# Computed mutations in a minibinder against cofilin, non-muscle isoform

The target is cofilin, non-muscle isoform.

Target sequence: MKVRKSSTPEEVKKRKKAVLFCLGEGKKNIILEDGKYILVCDVGQTVDEPYATFVKMLPDKDCRYALYDATYETKESKKEDLVFIFWAPECAPLKSKMIYASSKDAIKKKLTGIKHELQANCYEEVKDRCTLAEKLGGSAVISLEGKPL

Starting binder sequence: GESEEEIEKKLFKEFLEFIKKVKIKIKFDDGEFYVEFDDETLDELEKIIEEVLKKFKNPKEFFREFLKILR

Predicted structure:
């Protein structure tokens, strides 16, 4: 499954587990951040804990959007849902925070397939697997990325 | 003058109204996805940012409070 649906170029051959978006040069664009992704094919191979690996990619002094393709279980079924993350840490520049905050809803409307949204302003609000599980389905979620909660 | 609290409320309202009007373009460039802001949107945003920087002693606290409202 693609990390992003209708907004991902079909020419991209490898399916992404996670991607980051950042401000481009000149602060007029938001772009896919080069080199900041996790491939689905690497999960269980070179990437053992994909969510922890994803959280480590978030910079402490700037904002990002991210898409994370979460695999989780409830008592009833296994599920795979696309999560949109708005990362806005305290130490990010004010201009960056305002640009990302102002464009968030417009970008979300252009991205199809997003099932859940998480806003985080510090690592404590995103690094805990239980925080993500709460957004995915609360107490109904019994495992995340193949590991029990 | 206005109190810092009154200035904060006016700037919050202005920023919320701006967010409702934001327009962006999504483009693909050599297989890459990106989002481009239109020039009018960027100009208006820069004016709001300059007002915050001029009128508010602690702009970081302004945005912290604003993000709580957005949640």
């Amino acid at each position: 499954m693609k990390v992003r649906k209708s907004s991902t170029p079909e020419e991209v051959k490898k399916r992404k587990k996670a991607v980051l978006f950042c401000l481009g040069e000149g602060k007029k664009n938001i772009i896919l951040e080069d080199g900041k992704y996790i491939l689905v094919c690497d999960v269980g191979q070179t990437v053992d804990e994909p969510y922890a690996t994803f959280v480590k990619m978030l910079p402490d002094k700037d904002c990002r959007y991210a898409l994370y393709d979460a695999t989780y279980e409830t008592k009833e079924s296994k599920k795979e849902d696309l999560v949109f993350i708005f990362w806005a840490p305290e130490c990010a520049p004010l201009k960056s925070k305002m640009i990302y905050a102002s464009s968030k809803d417009a970008i979300k409307k252009k991205l199809t397939g997003i099932k859940h949204e998480l806003q985080a302003n510090c690592y404590e609000e995103v690094k805990d697997r239980c925080t993500l599980a709460e957004k995915l389905g609360g107490s109904a979620v019994i495992s995340l990325e193949g590991k029990p909660l | 003058g206005e109190s810092e609290e009154e200035i904060e409320k006016k700037l919050f309202k202005e920023f919320l109204e701006f967010i409702k009007k934001v327009k962006i373009k999504i483009k693909f460039d050599d297989g890459e996805f990106y989002v481009e802001f239109d020039d009018e949107t960027l100009d208006e945003l820069e004016k709001i940012i300059e007002e915050v920087l001029k009128k508010f002693k602690n702009p970081k606290e302004f945005f912290r409070e604003f993000l709580k409202i957005l949640r």

All structures and outcomes here are in silico predictions of binding, taken from a model's own scoring of the interface, not from measurement.

1. The first candidate carries F18D. In the parent sequence, here the starting binder, Phe18 sits on helix 1 and rests against target Ser102. The candidate underperforms the parent in silico, so Phe18 stays. The model gives no reliable placement for Asp18. A likely reason is that a small, charged side chain cannot replace the nonpolar surface of the phenylalanine ring.

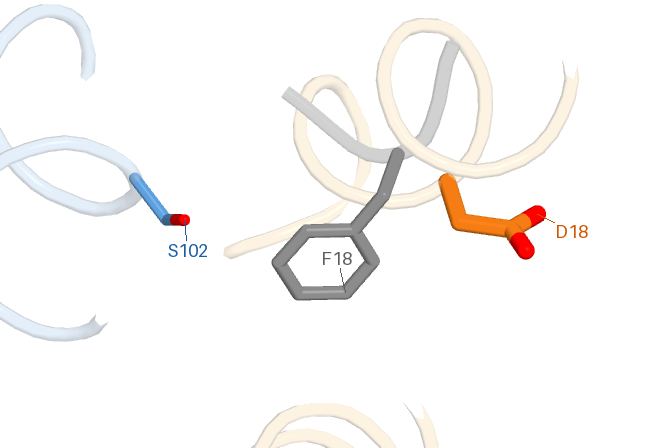
Close-up of F18D near target Ser102, with the old side chain in gray, the new one in orange and the target's residues in blue. Each close-up shows one of several predicted models, with close polar atoms joined by dashes; a bond that most other predictions lack is treated as absent in the text.

2. The next mutation is K60N, on helix 3, where Lys60 makes only slight contact with target Glu90. With this change the binder is more likely to bind, by the model, and K60N enters the parent sequence. Asn60 now hydrogen-bonds to target Lys97, and binder Phe33 gains contact with target Leu111. Removing a positive charge from the neighborhood of Lys97 probably helps, since two lysines would repel each other.

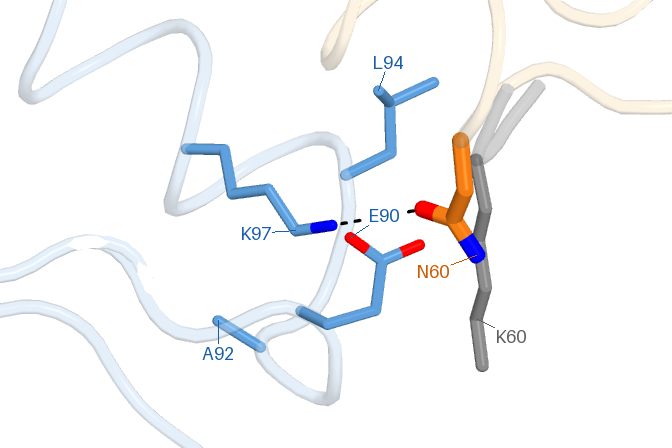
Close-up of K60N with target residues Glu90, Ala92, Leu94 and Lys97.

3. This candidate combines I24N/V35M/F37H/F63D. In the parent, Ile24 lies against target Ala106 and Ile107, and Val35 covers Ile30 and Ile107 while its backbone bonds to that of Ile30. Phe37 pairs its backbone with Lys28 and reaches Asn29, Ile30, Ile99 and Ser103; Phe63 covers Leu94, Lys97, Met98 and Ala101. The candidate falls far below the parent in silico and is dropped. None of the four new residues is placed with confidence. Polar or charged groups in largely nonpolar surroundings are a plausible cause, though the four effects cannot be separated.

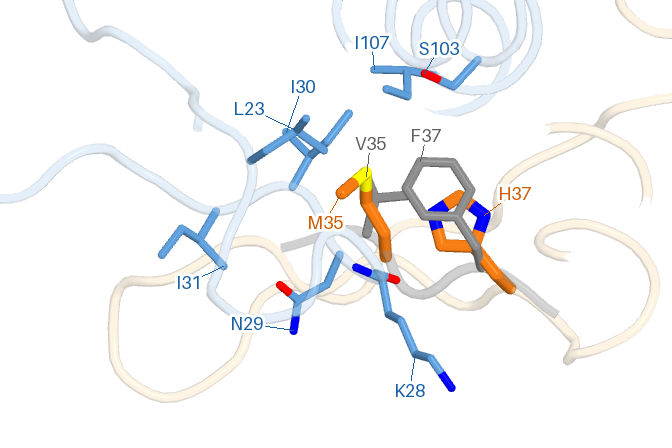
Close-up of V35M and F37H, laid onto the earlier design's pose, with target residues Leu23, Lys28, Asn29, Ile30, Ile31, Ser103 and Ile107.

4. Here the mutations are G31E/E46Q/F63Y/L67I. Gly31 lightly touches target Leu32, and Glu46 forms a salt bridge with Lys95. Phe63 covers Leu94, Lys97, Met98 and Ala101, while Leu67 skims Phe86, Ala88, Gln119 and Asn121. By the model, this version is much less likely to bind, and the parent sequence stands. The new side chains have no dependable contacts. E46Q removes the charge that pairs with Lys95, which may contribute, but the group hides each mutation's share.

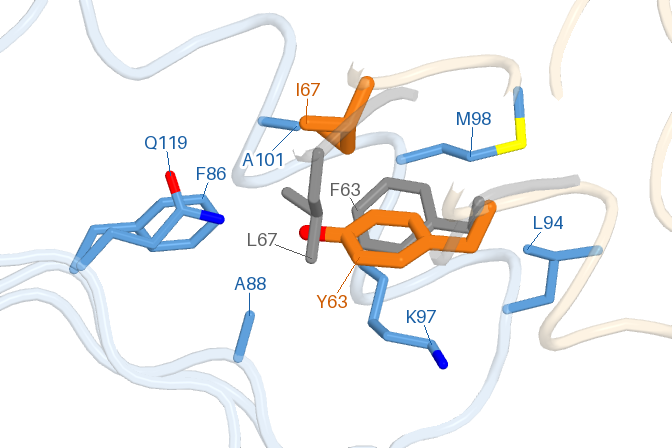
Close-up of F63Y and L67I with target residues Phe86, Ala88, Leu94, Lys97, Met98, Ala101 and Gln119.

5. I19L/I48Q changes one residue on each of two helices. Ile19, on helix 1, rests against target Ser102; Ile48, on helix 2, makes slight contact with Met98. The pair underperforms by a wide margin in silico, and both isoleucines are kept. Neither replacement is confidently positioned. Glutamine's polarity may suit the surroundings of Met98 poorly, but the contacts do not show which mutation matters more.

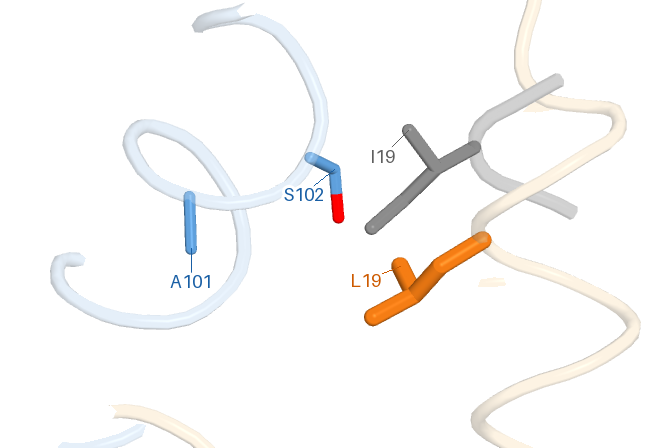
Close-up of I19L with target residues Ala101 and Ser102.

6. The candidate F33L/L45A/E46K/R64K alters four contact residues. Phe33 touches target Phe21, Leu32 and Leu111, and its backbone bonds to that of Leu32. Leu45 lies against Met98 and Ile99, Glu46 forms a salt bridge with Lys95, and Arg64 forms one with Glu90. Far less likely to bind than its parent, by the model, the candidate is set aside. No replacement has a trustworthy position. E46K would bring a positive charge toward Lys95, so repulsion is one likely contributor among four changes.

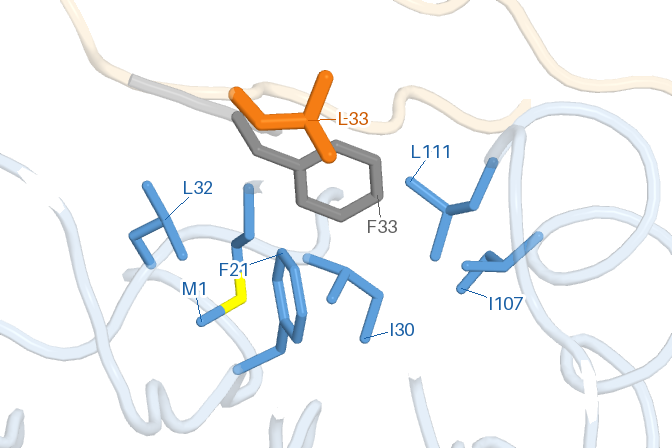
Close-up of F33L with target residues Met1, Phe21, Ile30, Leu32, Ile107 and Leu111.

7. Next comes E32D/Y34K/L45D/L53N. Glu32 has no steady target contact, while Tyr34 lies against target Ile31. On helix 2, Leu45 meets Met98 and Ile99, and Leu53 meets Leu94. The predicted loss is large, and the parent sequence is retained. The model cannot place the new side chains reliably. Charge at position 45 and polarity at position 53 probably fit these nonpolar neighbors badly, although neither mutation is tested alone.

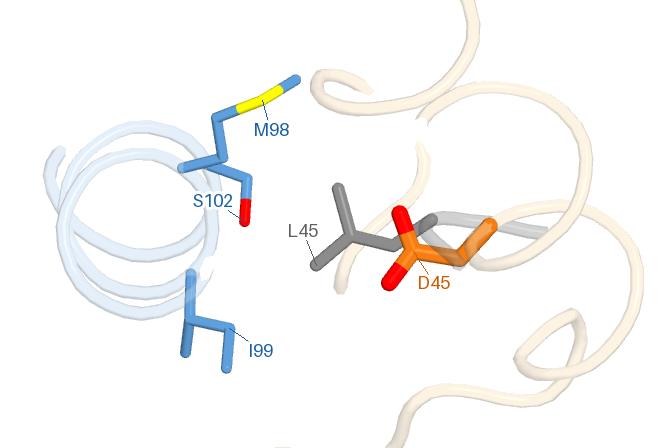
Close-up of L45D, laid onto the earlier design's pose, with target residues Met98, Ile99 and Ser102.

8. Y34L/L42M/F66I/L67Q starts from a parent in which Tyr34 lies against target Ile31 and Leu42 against Lys28. Phe66 has no steady target contact, and Leu67 only skims Phe86, Ala88, Gln119 and Asn121. This candidate outperforms the parent in silico, and all four mutations are carried forward. Met42 keeps Lys28 and adds Ile99, Gln67 hydrogen-bonds to Asn121, and Leu34 touches Ile30 and Ile31 lightly. Phe33 loses its contacts with Leu32, including the backbone bond, and Phe63 loses Leu94. Gln67 may help by matching a polar side chain to polar Asn121, but the gain belongs to the group.

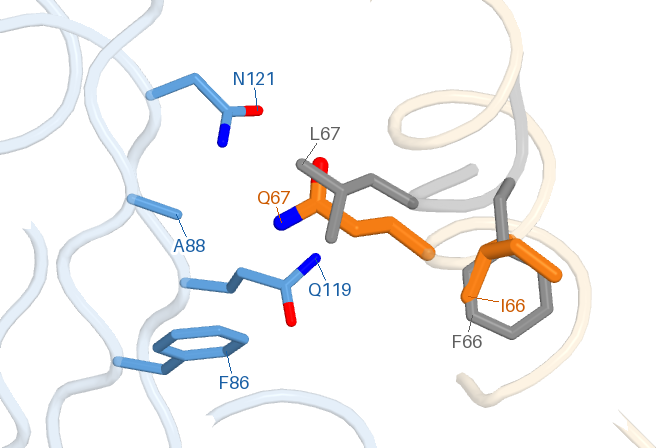
Close-up of L67Q and F66I with target residues Phe86, Ala88, Gln119 and Asn121.

9. F37E is a single mutation in a binder loop. Phe37 lies against target Ile99 and Ser103, and its backbone bonds to that of Lys28. The candidate is much less likely to bind, by the model, so Phe37 remains. Glu37 receives no confident placement. Even with Lys28 nearby, a charged side chain is probably a poor substitute for an aromatic ring beside Ile99.

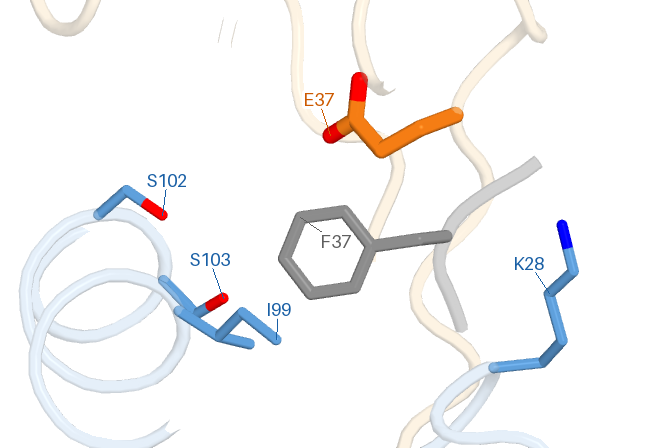
Close-up of F37E with target residues Lys28, Ile99, Ser102 and Ser103.

10. In F28M/E36N/F37M/D39N, Phe28 begins against target Lys110 and Leu111, and Glu36 lightly touches Lys28 and Asn29. Phe37 holds Ile99, Ser103 and the Lys28 backbone, while Asp39 forms a salt bridge with Lys28. The candidate underperforms in silico and leaves the parent unchanged. Met28 and Asn36 have no steady target contact, and Met37 only grazes Lys28, Ser102 and Ser103. Asn39 still hydrogen-bonds to Lys28 but lacks the charge for a salt bridge, a likely part of the combined loss.

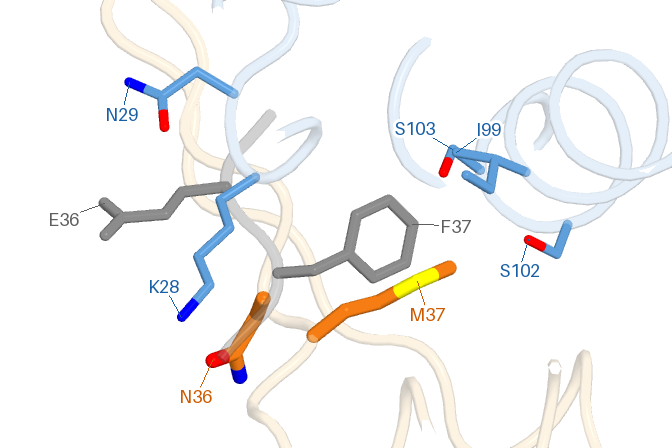
Close-up of F37M and E36N with target residues Lys28, Asn29, Ile99, Ser102 and Ser103.

11. V35P/F63W/R64A/R71V touches the strand, helix 3 and the chain's end. Val35 contacts target Ile30 and Ile107 and shares a backbone bond with Ile30; Phe63 covers Phe86, Ala88, Lys97 and Ala101. Arg64 forms a salt bridge with Glu90, and Arg71 lightly touches Gln119. In silico, the candidate is far worse than the parent, which is kept. Pro35 retains the listed contacts, and Trp63 exchanges Ala88 for Leu94. Ala64 and Val71 have no steady contact, while Ile26 and Phe28 lose several. Loss of the charge pairing with Glu90 may contribute, but the cause is not isolated.

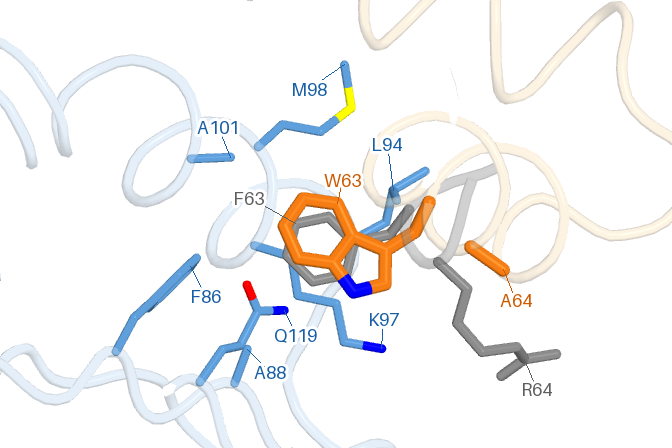
Close-up of F63W and R64A with target residues Phe86, Ala88, Leu94, Lys97, Met98, Ala101 and Gln119.

12. F15M stands alone on helix 1, where Phe15 lies against target Met98 and Ser102. The mutation makes the binder less likely to bind, by the model, and Phe15 is kept. Met15 holds Met98 but not Ser102. Ile19, Ile49 and Phe63 each gain a contact, while Phe28, Phe37 and Leu45 each lose one. The flexible methionine probably fills this place less well than the aromatic ring.

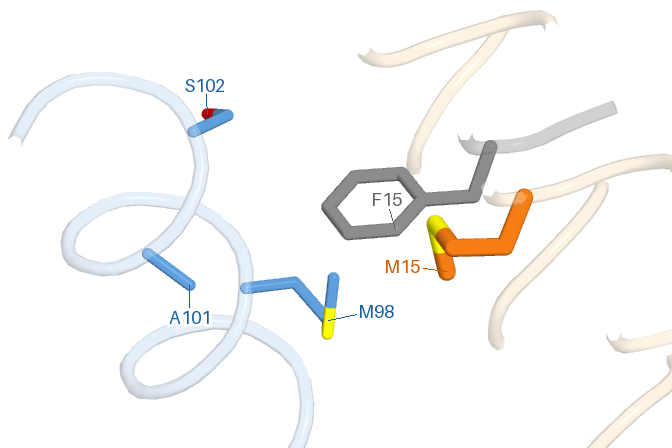
Close-up of F15M with target residues Met98, Ala101 and Ser102.

13. I24L/E36Q/L45F/F63L mostly trades one nonpolar side chain for another. Ile24 contacts target Ser103 and Ala106, Glu36 lightly touches Lys28 and Asn29, and Leu45 meets Met98 and Ile99. Phe63 covers Phe86, Ala88, Lys97 and Ala101. The candidate underperforms severely in silico, and the parent sequence continues. Its new residues lack confident positions. Being nonpolar seems not to be enough here, so side-chain size may matter too, though which position is responsible stays unknown.

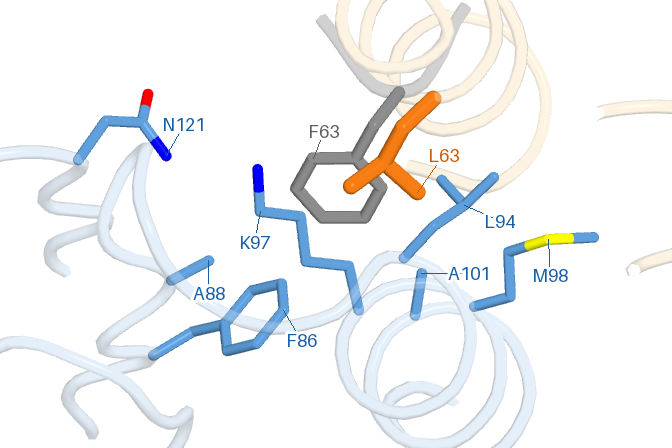
Close-up of F63L with target residues Phe86, Ala88, Leu94, Lys97, Met98, Ala101 and Asn121.

14. The mutations F37Y/L53F/F63Y/L70A meet a parent in which Phe37 holds target Ile99, Ser103 and the Lys28 backbone. Leu53 lies against Leu94, Phe63 covers Phe86, Ala88, Lys97 and Ala101, and Leu70 lightly touches Ala101 and Lys104. By the model, binding becomes far less likely, and none of the four is adopted. Tyr37 keeps the backbone bond and gains a hydrogen bond to Ser103, but its contact with Ile99 is gone. Phe53 keeps Leu94, Tyr63 meets only Leu94 and Lys97, and Ala70 has no steady contact. The added polarity of the tyrosines may cost nonpolar contact.

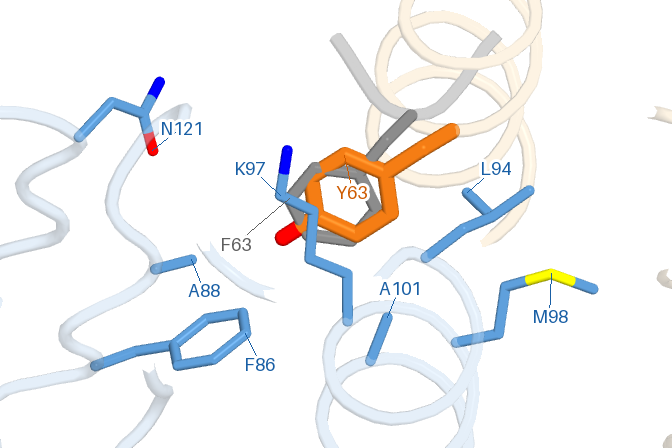
Close-up of F63Y with target residues Phe86, Ala88, Leu94, Lys97, Met98, Ala101 and Asn121.

15. V22A/I49V trims two side chains. Val22, in a loop, slightly touches target Ser102; Ile49, on helix 2, lies against Lys95 and Met98. The candidate outperforms its parent in silico, and both mutations join the parent sequence. Val49 keeps both contacts, Ala22 has none, and Ile48 gains Met98. Ile24 and Phe37 each lose Ser103. These contacts do not clearly explain the improvement, nor do they divide it between the two mutations.

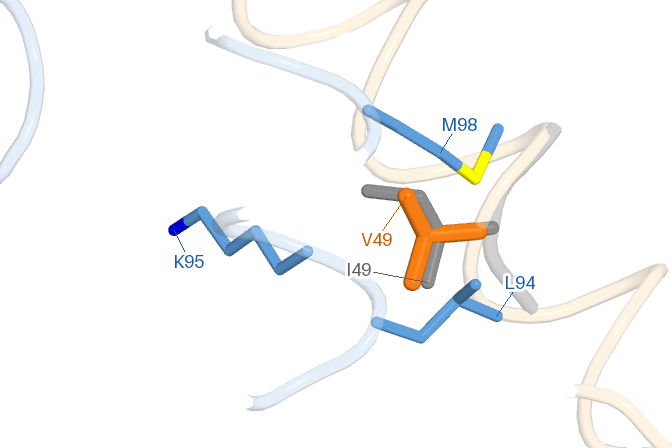
Close-up of I49V with target residues Leu94, Lys95 and Met98.

16. I24Y is tested alone in the loop before strand 1, where Ile24 makes slight contact with target Ser102 and Ser103. It underperforms the parent in silico, and Ile24 is retained. Tyr24 reaches Ala106, and Asn60 gains Glu90, but Ile26 loses Ile107 and Glu32 loses Leu32. The larger tyrosine may disturb its neighbors enough to outweigh its own new contact.

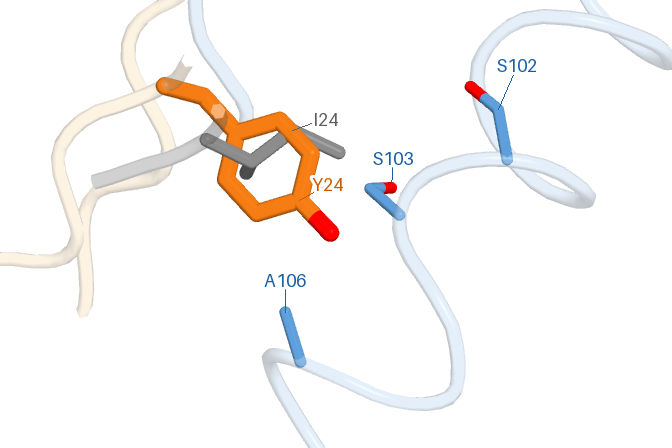
Close-up of I24Y with target residues Ser102, Ser103 and Ala106.

The overall best is the parent sequence after trial 15, carrying V22A/Y34L/L42M/I49V/K60N/F66I/L67Q. It outperforms the starting binder by a wide margin in silico, with a confidently predicted interface.

Final binder sequence: GESEEEIEKKLFKEFLEFIKKAKIKIKFDDGEFLVEFDDETMDELEKIVEEVLKKFKNPNEFFREIQKILR

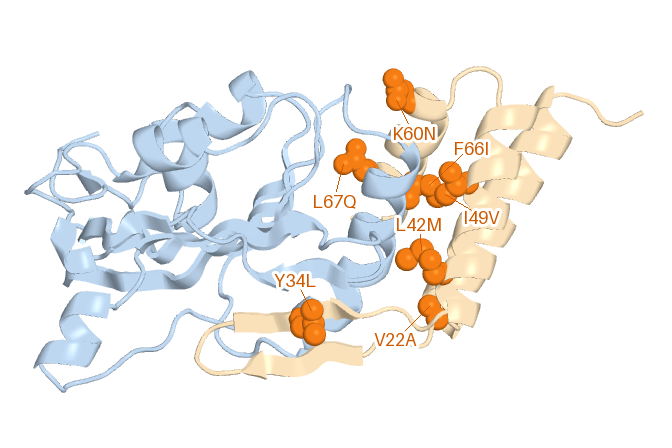
The whole final complex, with the target in pale blue, the binder in pale orange, and side chains that differ from the start shown as orange spheres.

The predictions favor a binder that meets the target's Leu94, Met98, Ile99 and Ala101 with well-fitted nonpolar side chains. Phenylalanine is favored at binder positions 15, 18 and 37, where single mutations to methionine, aspartate and glutamate respectively score worse. Phe63 and Leu45 also look important, since every candidate altering them does far worse, but always alongside other mutations. Ile24 is preferred over tyrosine; the evidence against asparagine and leucine there comes only from groups.

Around this nonpolar center, charge and polarity should match the target. The predictions favor Asn60 near Lys97, and they are consistent with keeping Glu46 opposite Lys95, Arg64 opposite Glu90 and Asp39 opposite Lys28, though those three are tested only in groups. Gln67 beside Asn121 and Met42 beside Lys28 and Ile99 belong to a favorable set, without individual proof. What to avoid is charge in the phenylalanine positions, lysine facing Lys95, and the assumption that any nonpolar side chain will do.